The target is Segregation and condensation protein B from Apilactobacillus.

Target sequence: MVSKLAQLESLIYISGEDGITYDNLSTLLKLSTSELETLMNQLKESFEHEDSPFTLMEYSDKVQLATKEELNDLIKGYLQSDESISLTQTALETLTIIAYNQPITRVEVDDIRGVNSSKTVQRLLRQSLIATAGYKKVPGHPKLYTTTDNFLKLFGIKSLNELPKIDNEILLQEEENGGTTTEDNG

Starting minibinder sequence: SLPGETEAERRARIRTRIFLKAQVMGMIQLFMANIERNGFAKPNIREFYAHIQQLFADVEAEVEDLKGQL

Predicted starting complex, target first:
Amino acid sequence: MVSKLAQLESLIYISGEDGITYDNLSTLLKLSTSELETLMNQLKESFEHEDSPFTLMEYSDKVQLATKEELNDLIKGYLQSDESISLTQTALETLTIIAYNQPITRVEVDDIRGVNSSKTVQRLLRQSLIATAGYKKVPGHPKLYTTTDNFLKLFGIKSLNELPKIDNEILLQEEENGGTTTEDNG
Amino acid sequence: SLPGETEAERRARIRTRIFLKAQVMGMIQLFMANIERNGFAKPNIREFYAHIQQLFADVEAEVEDLKGQL
């Protein structure tokens, strides 16, 4: 007979890169929220042993199995580059605009970027980093876009409230250091 | 400068682009922190991390160029 702890670890292991929700774990293991929390803590403690390669990655309402940070150099020696993971600057700029301004249309994204984002939006949709969220009630009824749970996983955050807060005033104050401006027309 | 753009409009446009790129840099830092904290959960995360580091440097250089245009 395998223990509840072994059953928990097996479900997290087999869920792979999709991860598994706490609600699903509770349901499958027939545990209360409190009982699951206790078992999760036991699993985390079992991973602290130096012979265990594992740690848990938690994001949104999900948990996923990962390797310890101390193994990064070893794993780098094993893995090959995979262009399918690469995120271009264009994609990241588009994703950032959507993250901070959602729900938003592609035309509104284009207005902020100053260039066409049609191909980039389709790429982000295929990667499941964004999704459609209805239509804006204006002529043409353009689609609205939002970020997804996969976006939260990628950044390792539990909610959009954890996105960086950038203080525009402070950023630009660091550059106004000499008194000369470009406000004059030549 | 864009055709018909005032100096005030030009500066506002450049400041808006600086702000966006600063947000991008902050999000890149979240990526890197998440990878560092959780290790290599999937194949090729090492190369993804290296590309993200280069992307940070590229965006940082663009911010400096934009600041020089003010």

All structures and changes in binding described here are computed predictions, with nothing measured at the bench.

## R46A

What happens when R46A shortens an arginine in the binder's second helix? Predicted affinity is about the same, so the starting design remains the reference, the best design so far and the basis for the next variant.

Neither side chain makes steady contact with the target, which probably explains the indifference. Elsewhere, binder M27 loses contact with target Y100 at no evident cost.

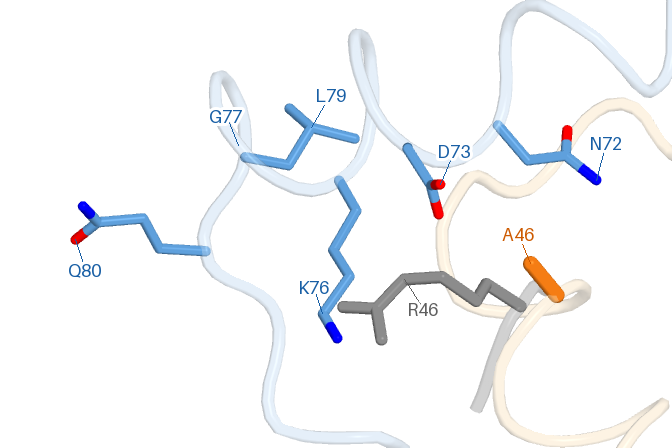
R46A is shown with the old side chain in gray, the new one in orange and target residues, including D73, K76 and Q80, in blue. Only one of the repeated predictions is pictured each time, with dashes for its possible hydrogen bonds; only those that persist from model to model count as bonds in the text.

## I28Q and N34E

How does the first helix respond to I28Q together with N34E? The variant ranks far worse, and neither substitution is kept.

Binder N34 hydrogen bonds to the backbone of target K153 and L154. Glutamate stays against target F155 and G156 but loses those bonds, while Q28 puts a polar amide against the target's hydrophobic L92. The binder also shifts, and its F48 leaves target I85. Either substitution could be a chemical mismatch, and their effects cannot be separated here.

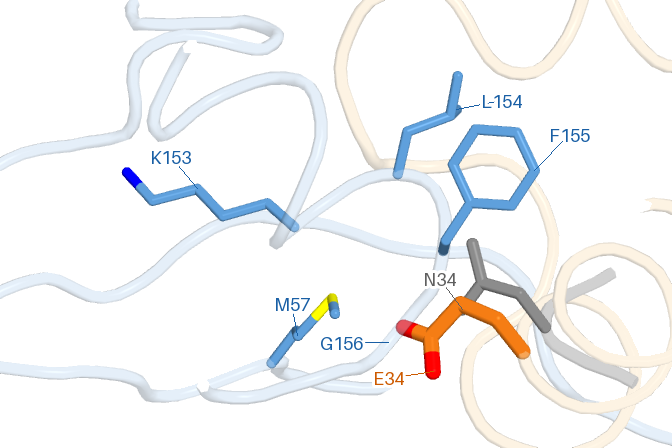
N34E is shown beside target K153, L154, F155 and G156.

## N34A and F48V

What about a smaller side chain on each helix, with N34A and F48V? The ranking hardly moves, and the reference stands.

Alanine gives up the backbone hydrogen bonds and only grazes target L154, F155 and G156. Valine loses the phenylalanine's contacts with target I85 and L87. A new salt bridge between binder R15 and target E175 may compensate, but the N34 hydrogen bonds do not look essential.

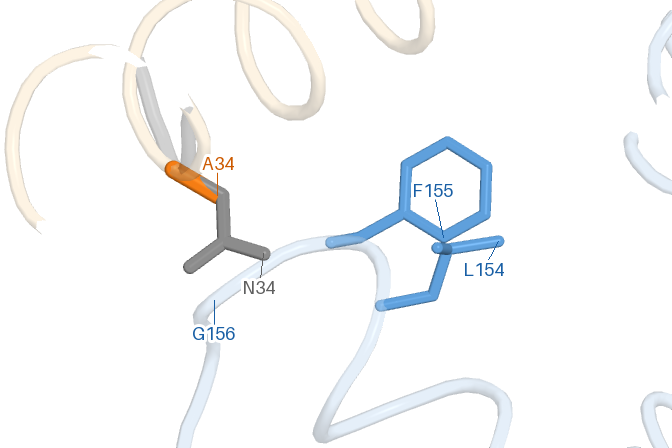
N34A is shown near target L154, F155 and G156, with the old binder overlaid on the new pose.

## F31L

Does it matter if F31L replaces an aromatic ring in the first helix with a branched side chain? Predicted affinity is higher, and this variant becomes the reference.

Both residues rest against target L154 and F155, so the contacts alone do not explain the gain. The binder does shift, which suggests that the smaller leucine lets the helix settle more comfortably while still covering this hydrophobic patch.

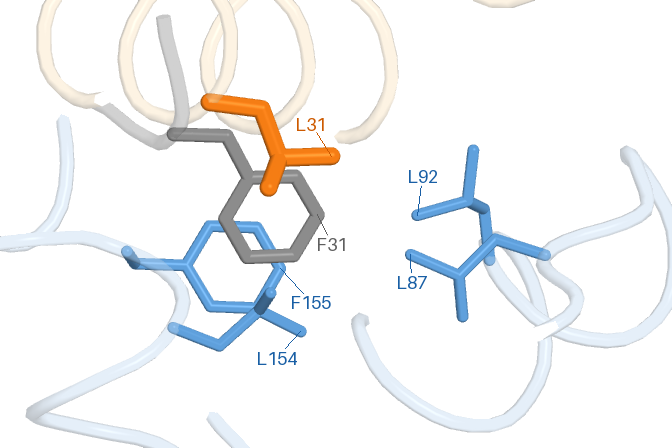
F31L is shown among target L87, L92, L154 and F155.

## I45D and I52Y

With L31 in place, what do I45D and I52Y do in the second helix? By the model, the variant is more likely to bind, and both substitutions join the reference.

Binder position 45 has no steady target contact before or after. I52 has none either, but Y52 reaches target S86 and hydrogen bonds to the backbone of L87. The pose adjusts, and binder F48 picks up target S84. Tyrosine's long ring and polar tip plausibly suit this loop, though a contribution from D45 cannot be excluded.

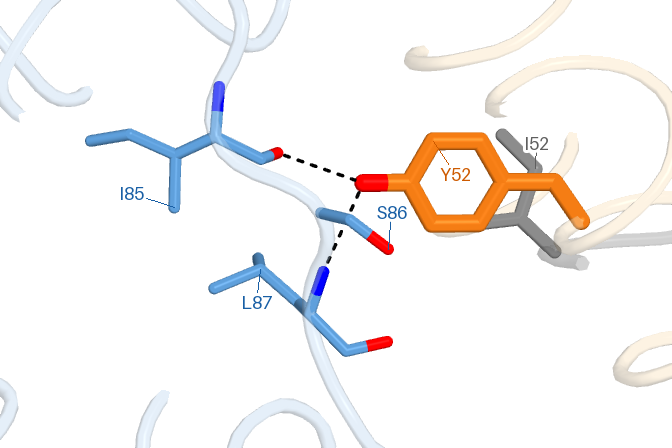
I52Y is shown alongside target I85, S86 and L87.

## T16A and A22L

What comes of pairing T16A with A22L in the first helix? The pair ranks about level with the reference and is not carried forward.

Binder position 16 makes no lasting target contact in either form. At position 22, alanine touches target L171, whereas leucine meets I166. Exchanging one hydrophobic partner for another appears to be an even trade.

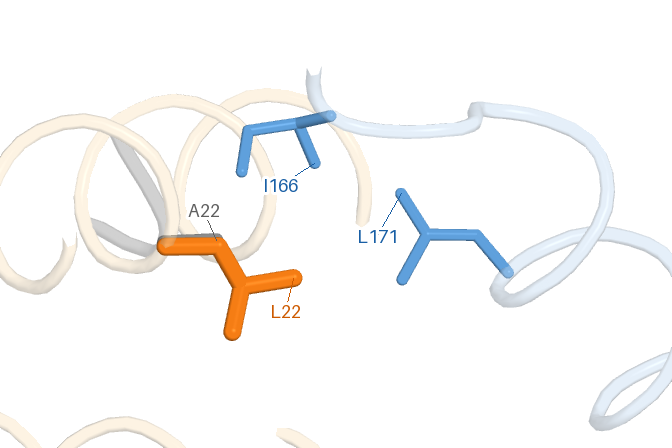
A22L is shown with target I166 and L171.

## A12E

Does a negative charge early in the first helix, from A12E, make a difference? Predicted affinity is essentially unchanged, so the reference keeps A12. Neither alanine nor glutamate holds a steady contact with the target, and the charge presumably has little to act on.

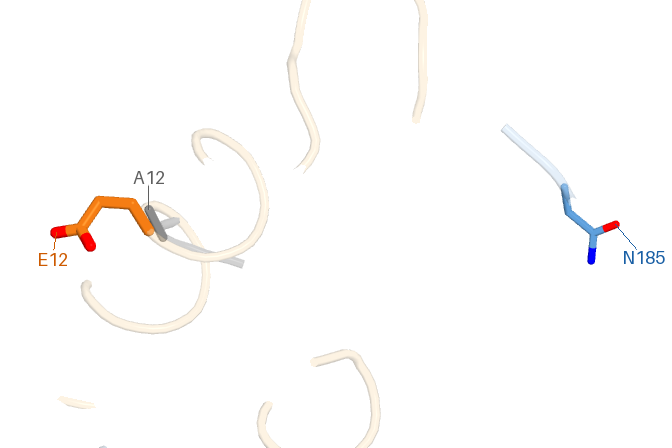
A12E is shown with target N185.

## F48H

How does F48H, a smaller and more polar ring in the second helix, fare? The model finds it about as likely to bind, and F48 stays.

Phenylalanine lies along target S84, I85 and S86, while histidine touches E83 and S86. This target loop is largely polar, which may be why it accommodates histidine despite the lost hydrophobic contact with I85.

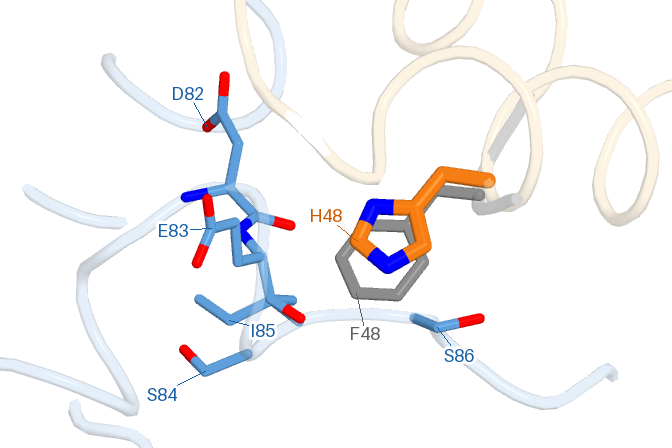
F48H is shown beside target E83, S84, I85 and S86.

## K67Y

What does K67Y do near the end of the second helix? It leaves the ranking much as it was and is set aside.

The lysine only brushes target E174, and the tyrosine is similarly marginal against target I170. Such glancing contacts probably contribute little. Binder L20 also loses touch with target T96 without an apparent penalty.

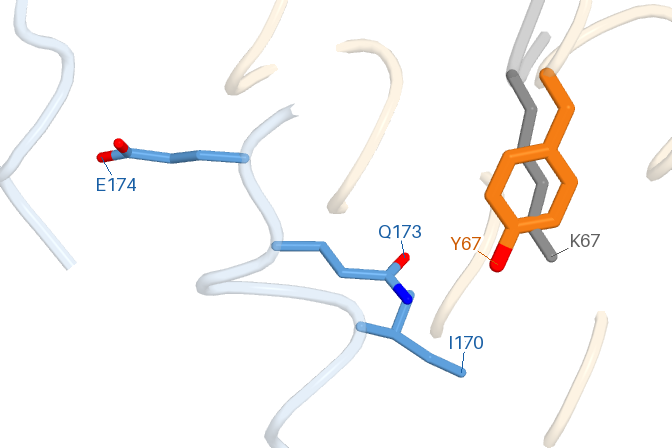
K67Y is shown near target I170, Q173 and E174.

## R15K and N34H

What if R15K and N34H alter both ends of the first helix's binding face? Predicted affinity holds about steady, leaving the reference as it is.

In the reference, binder R15 leans on target L172 and forms a salt bridge with E175; lysine retains only the L172 contact. Histidine at 34 stays against target F155 and G156 and keeps the backbone hydrogen bond to K153, though not to L154. Each replacement seems to preserve enough of the original role.

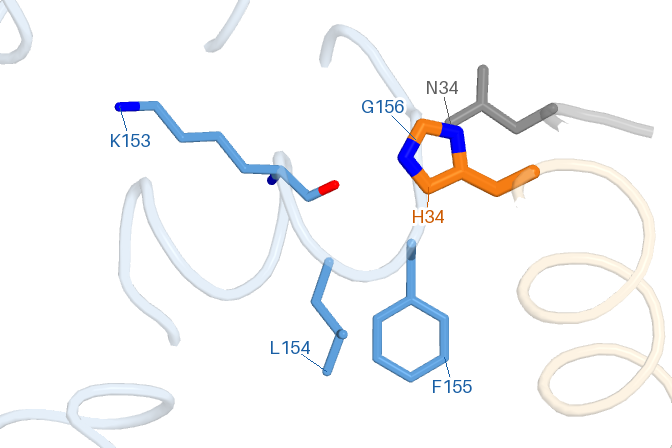
N34H is shown next to target K153, L154, F155 and G156.

## F19Y and M27Y

How do two tyrosines in the first helix, F19Y and M27Y, compare with the reference? Predicted affinity is far lower, and the pair is dropped.

Binder M27 nestles among target T96, F151, F155 and L163. Tyrosine touches all of these plus A99, Y100 and P164, while binder Y19 keeps target I166 and L171 but loses N168. The pose shifts, separating binder R15 from target L172 and binder V24 from target T96. A rigid ring with a hydroxyl may crowd a mostly hydrophobic pocket that suits flexible methionine, although this variant cannot assign the loss to one substitution.

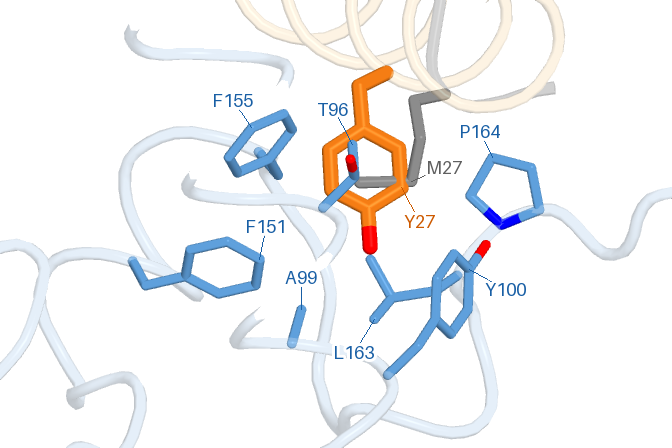
M27Y is shown among target T96, A99, Y100, F151, F155, L163 and P164.

## F19Y and L20F

And if F19Y comes with its neighbor L20F? This combination ranks about the same as the reference and is not adopted.

Binder Y19 retains only target I166, and binder R15 loses target L172. F20 keeps the leucine's contacts with target T96 and I97 and adds E93. Since Y19 is tolerated here, M27Y becomes the likelier cause of the previous drop.

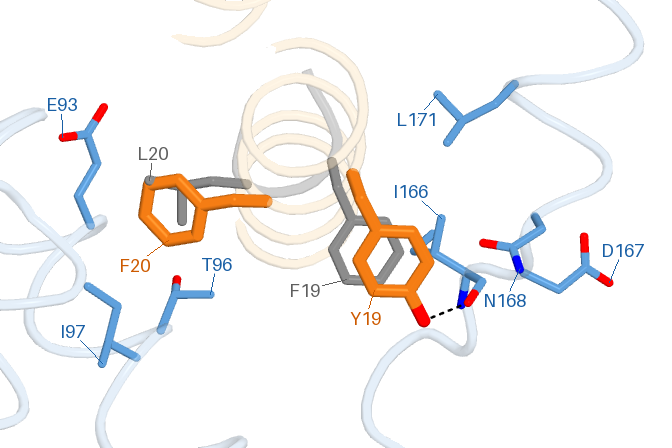
F19Y and L20F are shown with target E93, T96, I97, I166, N168 and L171.

## L20M and K67H

What follows from L20M in the first helix and K67H in the second? There is no clear change in predicted affinity, and the reference is retained.

Methionine keeps target I97 and trades T96 for E93 and I112, while histidine hydrogen bonds to target E174. Binder M27 gains target Y100, but binder R15, F19 and N34 lose their links to target L172, N168 and K153, respectively. The gains and losses may simply cancel.

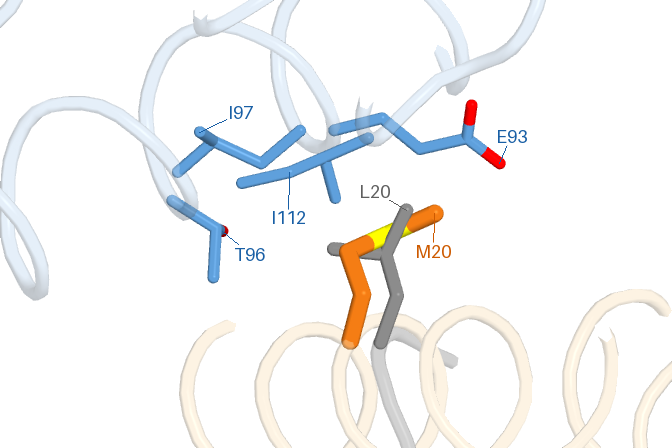
L20M is shown near target E93, T96, I97 and I112.

## I28V

Does removing one carbon from the first helix with I28V register? By the model, binding is about equally likely, so I28 remains.

Valine scarcely reaches target L92, which isoleucine contacts directly, but binder L31 and L55 now meet that residue and may make up the difference. Tolerance of a smaller hydrophobic residue fits the idea that polarity was a problem in I28Q, without proving it.

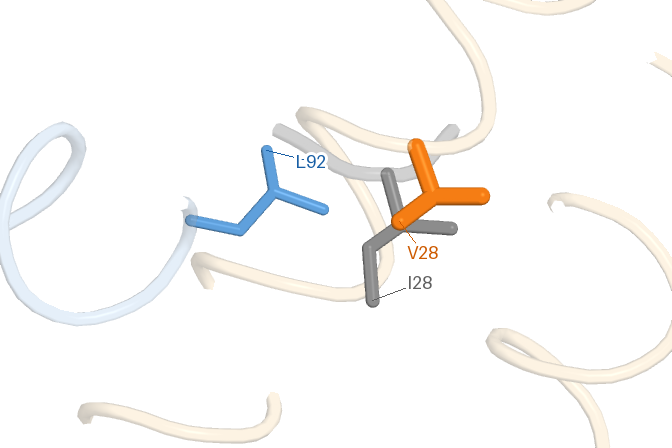
I28V is shown beside target L92.

## F19K

What happens when F19K swaps a ring in the first helix for a charged chain? The variant ranks roughly even with the reference, which keeps F19.

Phenylalanine lies against target I166, N168 and L171, whereas lysine just skims N168. Binder R15 also loses target L172. The contacts do not explain why this costs so little, but the ring appears dispensable.

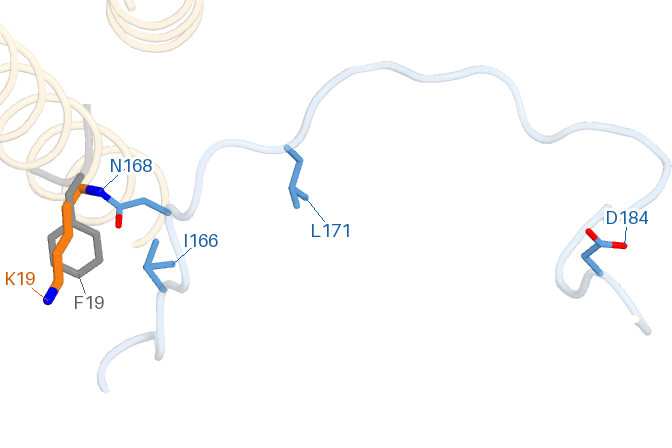
F19K is shown with target I166, N168, L171 and D184.

## V24W

How does the middle of the first helix take V24W? The variant is less likely to bind, by the model, and valine stays.

Binder V24 fits against L92, E93 and T96 on a target helix. Tryptophan gains Q89 and gives up T96. Around it, the salt bridge from binder K21 to target E93 disappears, as do the contacts of binder L20 with target T96 and binder V59 with target Q89. Binder M27 and L31 gain target Y100 and L92, respectively, but the bulky ring seems to disrupt more than it adds.

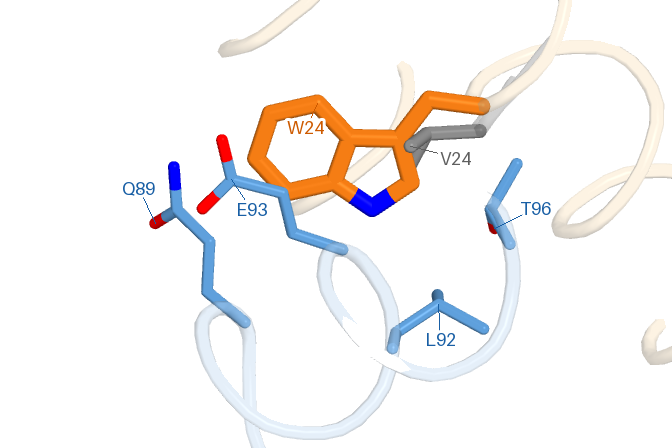
V24W is shown against target Q89, L92, E93 and T96.

## R15K

What does R15K in the first helix do on its own? Predicted affinity is about the same, and the reference does not change.

Lysine keeps the contact with target L172 and loses the salt bridge to E175, as it does alongside N34H. That bridge therefore seems to matter little.

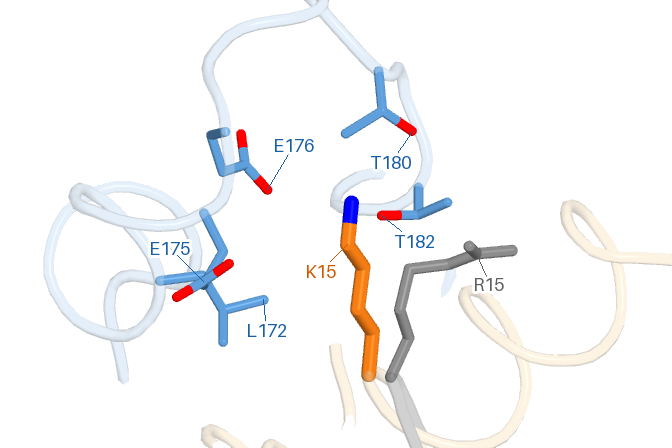
R15K is shown near target L172, E175 and E176.

## What the predictions favor

The best design in the series carries F31L, I45D and I52Y, and it ranks far better than the start, with a confidently predicted interface.

Final sequence: SLPGETEAERRARIRTRIFLKAQVMGMIQLLMANIERNGFAKPNDREFYAHYQQLFADVEAEVEDLKGQL

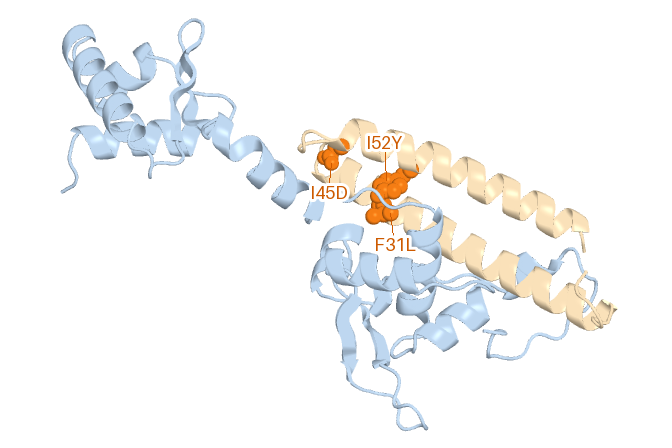
The final complex is shown with the target in pale blue, the binder in pale orange and the side chains that differ from the start as orange spheres.

The predictions favor a first helix with compact or flexible hydrophobic side chains at its center. Binder V24 and I28 meet the target helix around L92, M27 occupies the pocket by target F151 and F155, and L30 and L31 also cover target F155. Leucine ranks better than phenylalanine at 31, the only gain traced to a single substitution. Beside this core, binder K21 pairs with target E93, and binder N34 bonds to the target backbone, although variants with alanine or histidine there hold their rank.

On the second helix, the favored design has Y52, introduced together with D45, offering a ring to target S86 and a hydrogen bond to the backbone of L87. Binder H51 bonds to that backbone too, while binder L55, V59 and E62 gather around target Q89. Binder positions 12, 15, 16, 19, 20, 22, 46, 48 and 67 tolerate the substitutions tried, without a clear gain.

The predictions argue against tryptophan at 24 and, less certainly because they come in pairs, against tyrosine at 27 and the combination of Q28 and E34. They favor a snug, moderately sized hydrophobic core with polar partners around its edge.